The target is a type 11 methyltransferase from Pseudomonadota, possibly one domain of a larger protein.

Target sequence: MPNMEIPRASLAGQQVFPFSPRDSGYHETIDGRLNAICNVCGTRGDIVGFREDDQRESGFCTACGSFCRQRQMMKVFRALTGQSESGPLDFPELFTVYNTESRRAVHDLLSRLPGYVCSEYFGPDIPSGPHVGAVRHEDLQHLSLPSSAFDIVMSSDVFEHIPDPYAAHREVFRVLKPGGRHIFTLPYHVGEALDDVRAFAAGGHVTYLKEKIFHGDPVRPDEGVLVWTIPGLQMFVKLAEIGFRPAMYHLHDPQHAIIGPWSLVFVAEKPR

The starting binder is a nanobody, numbered sequentially rather than by an antibody scheme: EVQLVESGGGLVQAGGSLRLSCVASGITLGSHANAWYRQPPGNERDWVATIVDDDTYYADSVKGRFTVSRDNAKNTLYLQMNSLEPEDTATYYCWDGKNYIWGQGTLVTVSS

Here is the predicted structure of the unmutated complex.
């Protein structure tokens, strides 16, 4: 009965070519507010606190706390898995998801699924698999998770922080079932042919090629995390070499408070 | 240790005022949204107020009576509650959106 009144999620018309996506995603808000249906929790109400210069990282659902990038991730998840735009998730058979975070609104929603696994990265001195407190530790470059285990892998602004991101993409390819998908976001250099490699690791040493950039880290808030790579078009070539079918979506859906320039979500599909 | 600790709750007569404080440790407030929520006895948690940078947002039921603010130097979020009504009786929770962390809550009781 909940699904009878809620349309199925759709990405029709939102796939873009990686080389030259047009950005027309800005949406005017009224004093940083937008009345919308949150597609994470399904609540209709005010989304507050949109920053005009960073809509992607702002605009908070007053019911579940989701911000725009999380709603973007869930729009793609819902569309690719045949779910409603904003209703309860309904999988008649076991559906397996590996999410590379252990908190926030997307985690809270997806953790209700019986096939859900999540993790955090707690530093380079811990091998993948053990728990740090109640949270599983995984280094995406060397996953402890089994091959062909997951229908969906999700990561949101994680891969730019991985020293060898394509080793991590190969591990994601390994743990995905045939036909499974990696849904992810990261900073992406639109219009650039090559990855912007800012650091690399070899022989236990880090070499910095460019000025260091750090992002916040929920599990290590005082340290921050280094940005190693900001990809360009080259990422799609490398994903294809691994065996993925990659795609990019430019999202604009103000009815679900999905707005802002460069609202990009990437999907890498493991063929059947 | 990462935590948010609320204080300033208590018993107050209708029409009175209280100021709630939320001190953060192990994290820094102000880089994302910070908010107050409340849970009336036997009811669901309701949104009260949010601050993002210097911009503030309020639920309709508290607009004009409550003021959210943040002192970044003290790493503290505040809720000034004026013209309190019995319907404001609830446990008040502090929330940090960057780390998605809740405090343990502070009880406010408004007597008629």
């Amino acid at each position: 009965m909940p699904n009878m009144e809620i349309p199925r999620a759709s990405l029709a018309g939102q796939q873009v070519f990686p080389f030259s996506p047009r950005d027309s995603g800005y949406h005017e808000t009224i004093d940083g507010r937008l009345n919308a249906i949150c597609n994470v929790c399904g609540t209709r109400g005010d989304i507050v606190g949109f920053r005009e210069d960073d809509q992607r990282e702002s605009g908070f659902c007053t019911a579940c706390g989701s911000f725009c990038r999380q709603r973007q991730m869930m729009k793609v998840f819902r569309a690719l898995t045949g779910q409603s735009e904003s209703g309860p998730l309904d999988f008649p058979e076991l559906f397996t998801v590996y999410n590379t975070e252990s908190r926030r609104a997307v985690h809270d929603l997806l953790s209700r699924l019986p096939g859900y696994v999540c993790s955090e990265y707690f530093g380079p001195d811990i091998p993948s698999g053990p728990h740090v407190g109640a949270v599983r530790h995984e280094d995406l470059q060397h996953l402890s998770l089994p091959s062909s285990a997951f229908d969906i892998v999700m990561s949101s602004d994680v891969f730019e922080h991985i020293p060898d991101p394509y080793a991590a993409h190969r591990e994601v390819f390994r743990v995905l079932k045939p036909g499974g998908r990696h849904i992810f976001t990261l900073p992406y250099h639109v219009g650039e042919a090559l990855d912007d490699v800012r650091a690399f690791a070899a022989g236990g040493h880090v070499t910095y090629l460019k000025e260091k950039i750090f992002h916040g880290d929920p599990v290590r808030p005082d340290e921050g995390v280094l940005v190693w790579t900001i990809p360009g078009l080259q990422m799609f070539v490398k994903l294809a070499e691994i065996g993925f079918r990659p795609a990019m979506y430019h999202l604009h859906d103000p009815q679900h408070a999905i707005i802002g320039p460069w609202s990009l979500v990437f999907v890498a599909e493991k063929p059947r | 240790e990462v935590q948010l600790v609320e204080s300033g709750g208590g018993l107050v007569q209708a029409g009175g005022s209280l100021r709630l404080s939320c001190v953060a440790s192990g994290i820094t407030l102000g880089s994302h949204a910070n908010a107050w929520y409340r849970q009336p006895p036997g009811n669901e948690r309701d949104w009260v107020a949010t601050i993002v940078d210097d911009d503030t947002y309020y639920a309709d039921s508290v607009k004009g009576r409550f003021t959210v603010s943040r002192d970044n130097a003290k790493n503290t979020l505040y809720l000034q509650m004026n013209s309190l009504e019995p319907e404001d009786t609830a446990t008040y929770y502090c929330w940090d959106g960057k780390n998605y962390i809740w405090g343990q809550g502070t009880l406010v009781t408004v007597s008629s």

The site consists mostly of loops. On the target, Val48, Phe60 and Phe67 offer nonpolar surface, with the charged Arg33, Arg51, Arg104 and Asp108 around them. All structures and effects on binding here are computed, not measured. Each variant is made from the best design so far, called the template, and compared with it.

What do H32L in CDR1 and Y58D in CDR2 do to the starting design?

Result: The pair is predicted to improve binding. The binder's His32 lies against the target's Phe60 and Phe67, while Leu32 keeps only Phe60. Tyr58 hardly reaches the target's Arg33, but Asp58 hydrogen-bonds to it through the backbone. The binder's Lys63 no longer sits near that arginine, and its Ile27 leaves the target's Pro221. A better charge match around Arg33 may explain the gain, though neither mutation is tested alone. Both enter the template.

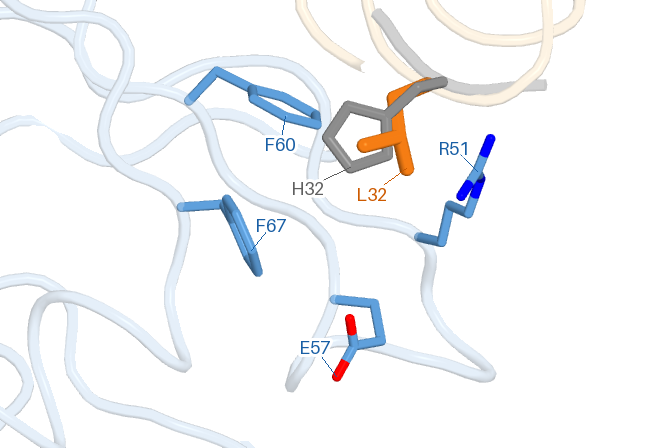
H32L beside the target's Arg51, Glu57, Phe60 and Phe67, with the old side chain gray, the new one orange and target residues blue. In every panel, a dashed line is a polar contact in that particular model; a bond that most other predictions lack is treated as absent in the text.

What happens with L32Y and V52S?

Result: Predicted affinity is far lower. Tyr32 touches the target's Glu57 as well as Phe60. However, Val52 in CDR2 fits against the target's Gly49, Arg51 and Phe60, whereas serine only grazes Gly49. The binder's Ser31 also loses its backbone hydrogen bond to Arg51. A few contacts appear elsewhere, but they apparently cannot replace valine's nonpolar packing.

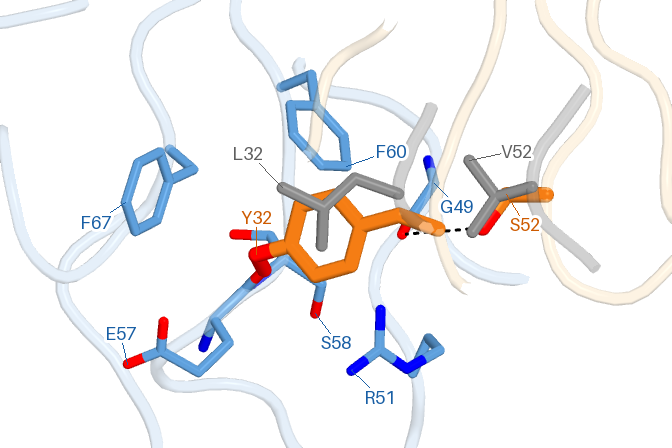
L32Y and V52S with the target's Gly49, Arg51, Glu57, Phe60 and Phe67.

How does the binder fare with S31D and Y57D?

Result: These mutations are expected to hurt badly, and no reliable binding pose emerges. In the template, Ser31 bonds to the target's Arg51, and the CDR2 Tyr57 ring covers the target's Gly32, Arg33, Val48 and Gly49. A short, charged aspartate is probably a poor substitute for so broad a ring.

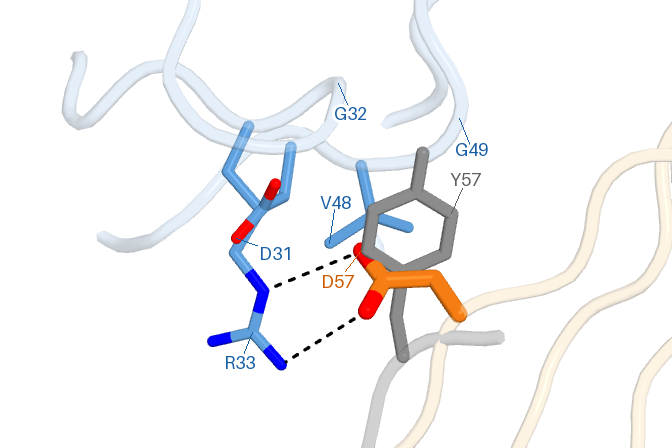
Y57D near the target's Asp31, Gly32, Arg33, Val48 and Gly49.

And with uncharged residues at those positions, S31N and Y57A?

Result: The complex is predicted to be strongly destabilized, and the binder docks differently. Asn31 has no consistent partner in place of the target's Arg51, and Ala57 just brushes the target's Gly49. This suggests that losing the ring matters even when no charge is added.

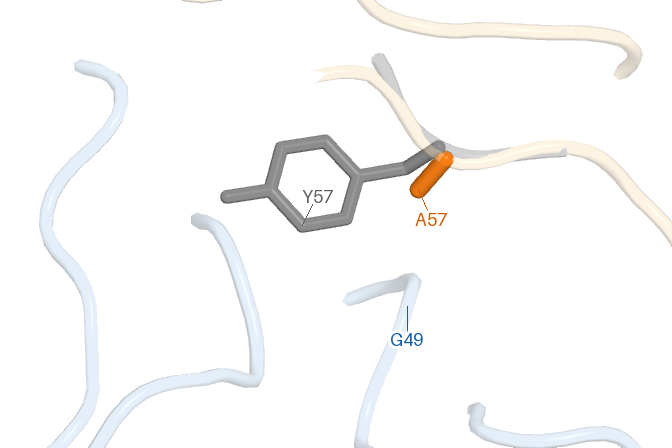
Y57A and the target's Gly49, with the template superimposed on the variant's pose.

What follows from L32H together with Y100R in CDR3?

Result: This variant is predicted to impair binding severely. Tyr100 normally rests on the target's Arg104 and hydrogen-bonds to Asp108 and the Cys64 backbone. The pose changes, and Arg100 instead bonds to the target's Cys41 backbone while pressing against the like-charged Arg112. His32 leaves the target's Phe60 and scarcely reaches Asp108. Since the starting design holds its pose with His32, Y100R is the likelier cause.

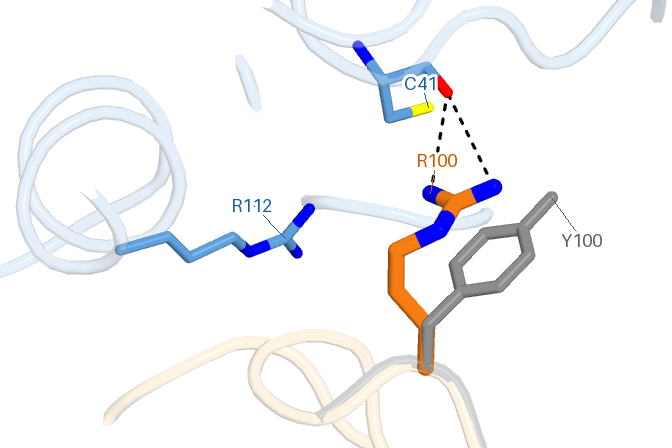
Y100R with the target's Cys41 and Arg112, the template overlaid on the variant's pose.

What about Y57L combined with N99F?

Result: Predicted affinity drops sharply, leaving no dependable pose. The template's Asn99 in CDR3 makes a backbone hydrogen bond to the target's Arg103, which phenylalanine could in principle keep. Leucine is nonpolar but lacks the flat face that Tyr57 lays across the target's Gly32 and Gly49. That may be the problem, although N99F could contribute.

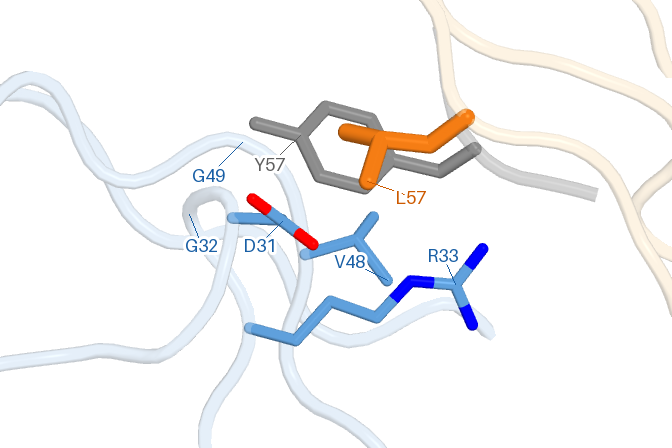
Y57L beside the target's Asp31, Gly32, Arg33, Val48 and Gly49.

How do S31N and W95I affect the complex?

Result: They are predicted to be very harmful, and the binder cannot be placed with confidence. In the template, Ser31 bonds to the target's Arg51, and Trp95 in CDR3 lies on the target's Gly65. Glycine leaves backbone exposed for a large ring to cover, and isoleucine may be too short to do so. Asn31 may share the blame.

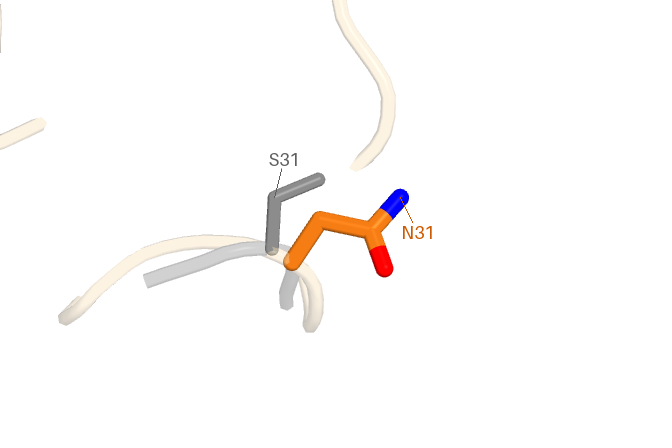
S31N, with the variant laid onto the template's pose and no target residue near enough to draw.

What is the effect of V52G and I101F?

Result: A large loss of binding is predicted, again without a trustworthy pose. Glycine removes the side chain that Val52 sets against the target's Gly49, Arg51 and Phe60. Ile101 in CDR3 only skims the target's Arg103, so the role of Phe101 is unclear. As with serine, losing valine's packing is a plausible cause.

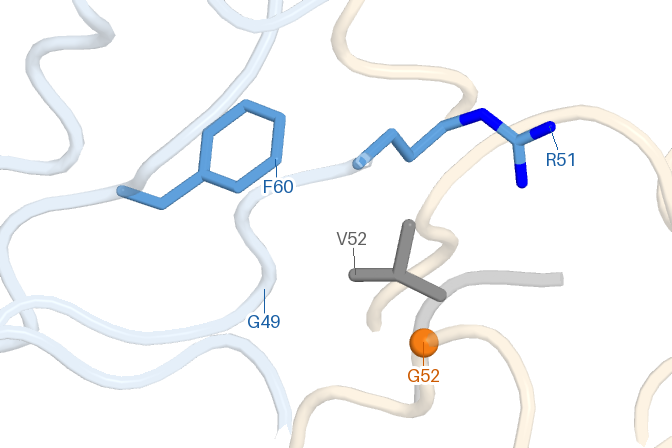
V52G with the target's Gly49, Arg51 and Phe60.

What does L32Y do when paired with K98F in CDR3?

Result: Predicted affinity is far higher. Where Leu32 touches only the target's Phe60, Tyr32 contacts both Phe60 and Phe67 and hydrogen-bonds to Glu57 and Arg69, suiting an aromatic patch with a polar rim. Lys98 holds a positive charge near the target's Arg104. Phe98 removes that charge, keeps the backbone bond to Arg104 and settles against the target's Gly216, Asp217 and Pro218.

The credit cannot be divided, but the result points to V52S as the main liability in the earlier Tyr32 variant. The template now carries Tyr32, Asp58 and Phe98.

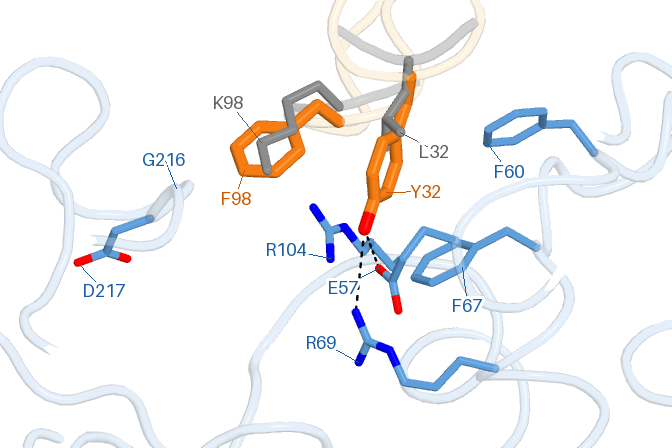
L32Y and K98F among the target's Glu57, Phe60, Phe67, Arg69, Arg104, Gly216 and Asp217.

How does this template respond to Y32H and Y100R?

Result: The pair is expected to hurt greatly. The binder shifts, and His32 trades tyrosine's contacts for packing and a hydrogen bond with the target's Asp108. Arg100 bonds to the target's Cys41 backbone, abandoning Cys64, Arg104 and Asp108. Both Arg100 variants change pose, which suggests that Tyr100 anchors CDR3.

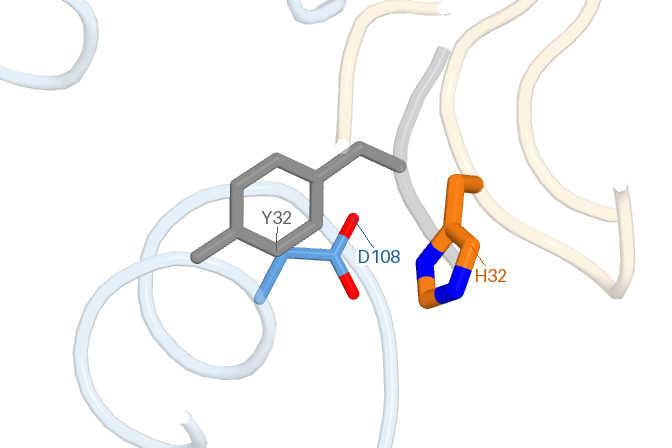
Y32H and the target's Asp108, with the template superimposed on the variant's pose.

What if Y32H comes with F98D?

Result: This combination is predicted to destabilize the complex markedly. His32 stays on the target's Phe60 and Phe67 but lacks the hydrogen bonds to Glu57 and Arg69. Asp98 keeps the backbone bond to the target's Arg104 and adds a salt bridge, yet gives up the Gly216 to Pro218 loop. The binder's Val52 also loses touch with the target's Arg51. The salt bridge evidently does not cover these losses.

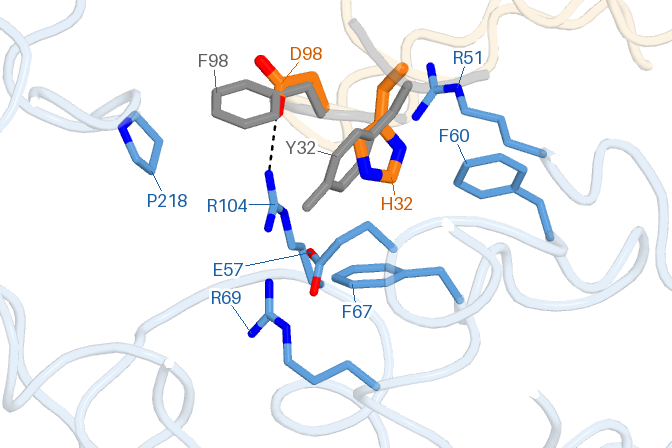
Y32H and F98D with the target's Glu57, Phe60, Phe67, Arg69, Arg104 and Pro218.

What comes of W95L and G97F, both in CDR3?

Result: Binding is predicted to be much weaker. Leu95 makes no lasting contact. Phe97, replacing a glycine that only brushes the target's Arg104, takes over Trp95's contact with the target's Gly65. Meanwhile the binder's Ser31 and Val52 both lose the target's Arg51, so moving the ring may disturb the wider fit.

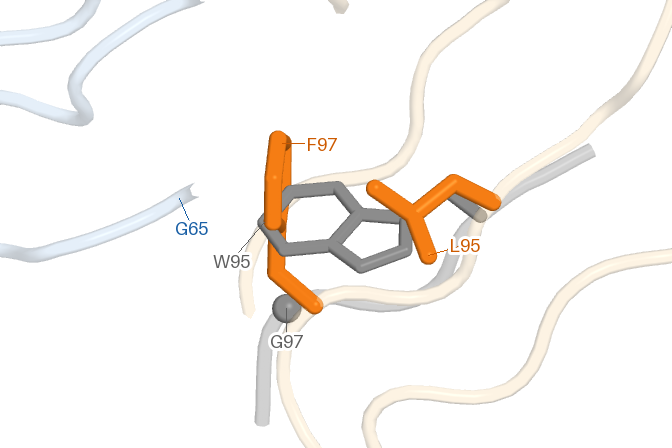
W95L and G97F near the target's Gly65.

Do S31Q and F98Y make a difference?

Result: Together they are predicted to be harmless, with no clear gain, and the template stays. Gln31 keeps the bond to the target's Arg51, which uses the binder's backbone. Tyr98 retains the bond to the target's Arg104 and the packing on Gly216 and Pro218, adding hydrogen bonds to the Gly216 and Asp217 backbone. Either ring seems to suit this loop.

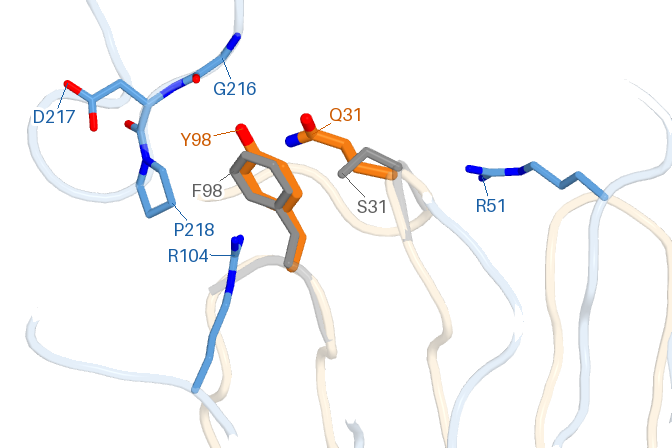
S31Q and F98Y with the target's Arg51, Arg104, Gly216, Asp217 and Pro218.

Where do S31Y and G97D lead?

Result: Predicted affinity is lower. Tyr31 preserves the backbone bond to the target's Arg51. Unlike glycine, Asp97 touches the target's Phe60 and Gly65 and forms both a salt bridge and a backbone bond with Arg104. The binder's Tyr32 and Trp47 gain contacts too, but Trp95 loses Gly65. The added contacts do not explain the decline; displacing Trp95 or burying a charge might.

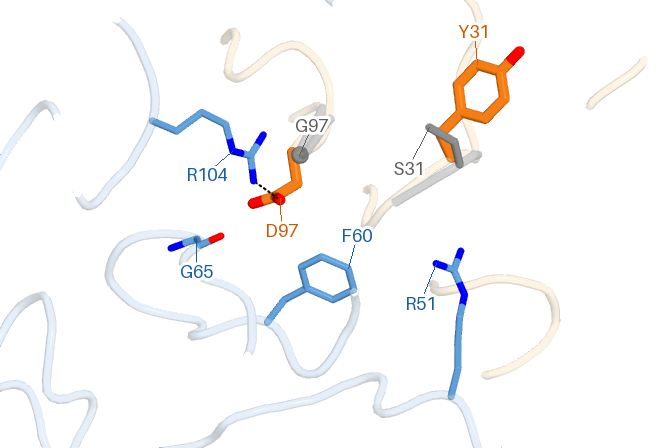
S31Y and G97D beside the target's Arg51, Phe60, Gly65 and Arg104.

How do Y32S and D58E compare with the template?

Result: They are predicted to impair binding. Glu58 keeps aspartate's charge and its backbone bond to the target's Arg33. Ser32 only grazes the target's Arg51 and Phe60, losing tyrosine's aromatic packing and its bonds to Glu57 and Arg69, so it is the more probable cause.

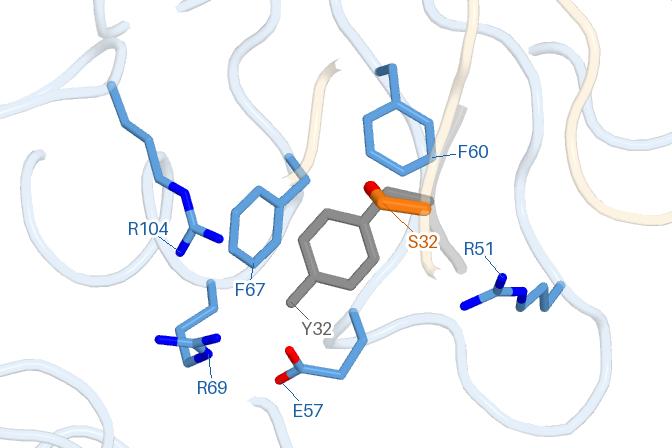
Y32S with the target's Arg51, Glu57, Phe60, Phe67, Arg69 and Arg104.

The best design overall carries H32Y, Y58D and K98F. Its interface is modelled with confidence, and its predicted affinity is far higher than the starting design's.

Final sequence: EVQLVESGGGLVQAGGSLRLSCVASGITLGSYANAWYRQPPGNERDWVATIVDDDTYDADSVKGRFTVSRDNAKNTLYLQMNSLEPEDTATYYCWDGFNYIWGQGTLVTVSS

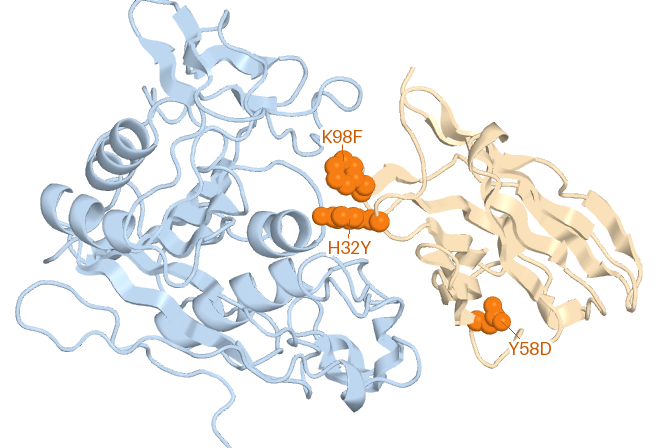
The final complex, with the target pale blue, the binder pale orange and side chains that differ from the start as orange spheres.

What does this target want from a binder?

Although every mutation is tested as part of a pair, the predictions consistently favor aromatic rings on the target's loops. Tyrosine at binder position 32 covers the target's Phe60 and Phe67 and bonds to their polar neighbors, while phenylalanine or tyrosine at 98 meets the Gly216 to Pro218 loop. Tyr57 and Trp95 cover exposed glycines, and Tyr100 links the target's Cys64, Arg104 and Asp108.

The favored binder also keeps a compact nonpolar valine at 52, aspartate at 58 beside the target's Arg33, and glycine at 97. Position 31 bonds through its backbone and appears to accept serine or glutamine. The binder's Asp53 forms a salt bridge with the target's Arg51, and its framework Tyr37 and Trp47 contact Thr62, but these are untested.

The predictions argue against shrinking the side chains at 52, 57 or 95, placing arginine at 100, or giving up ring packing for a salt bridge with the target's Arg104.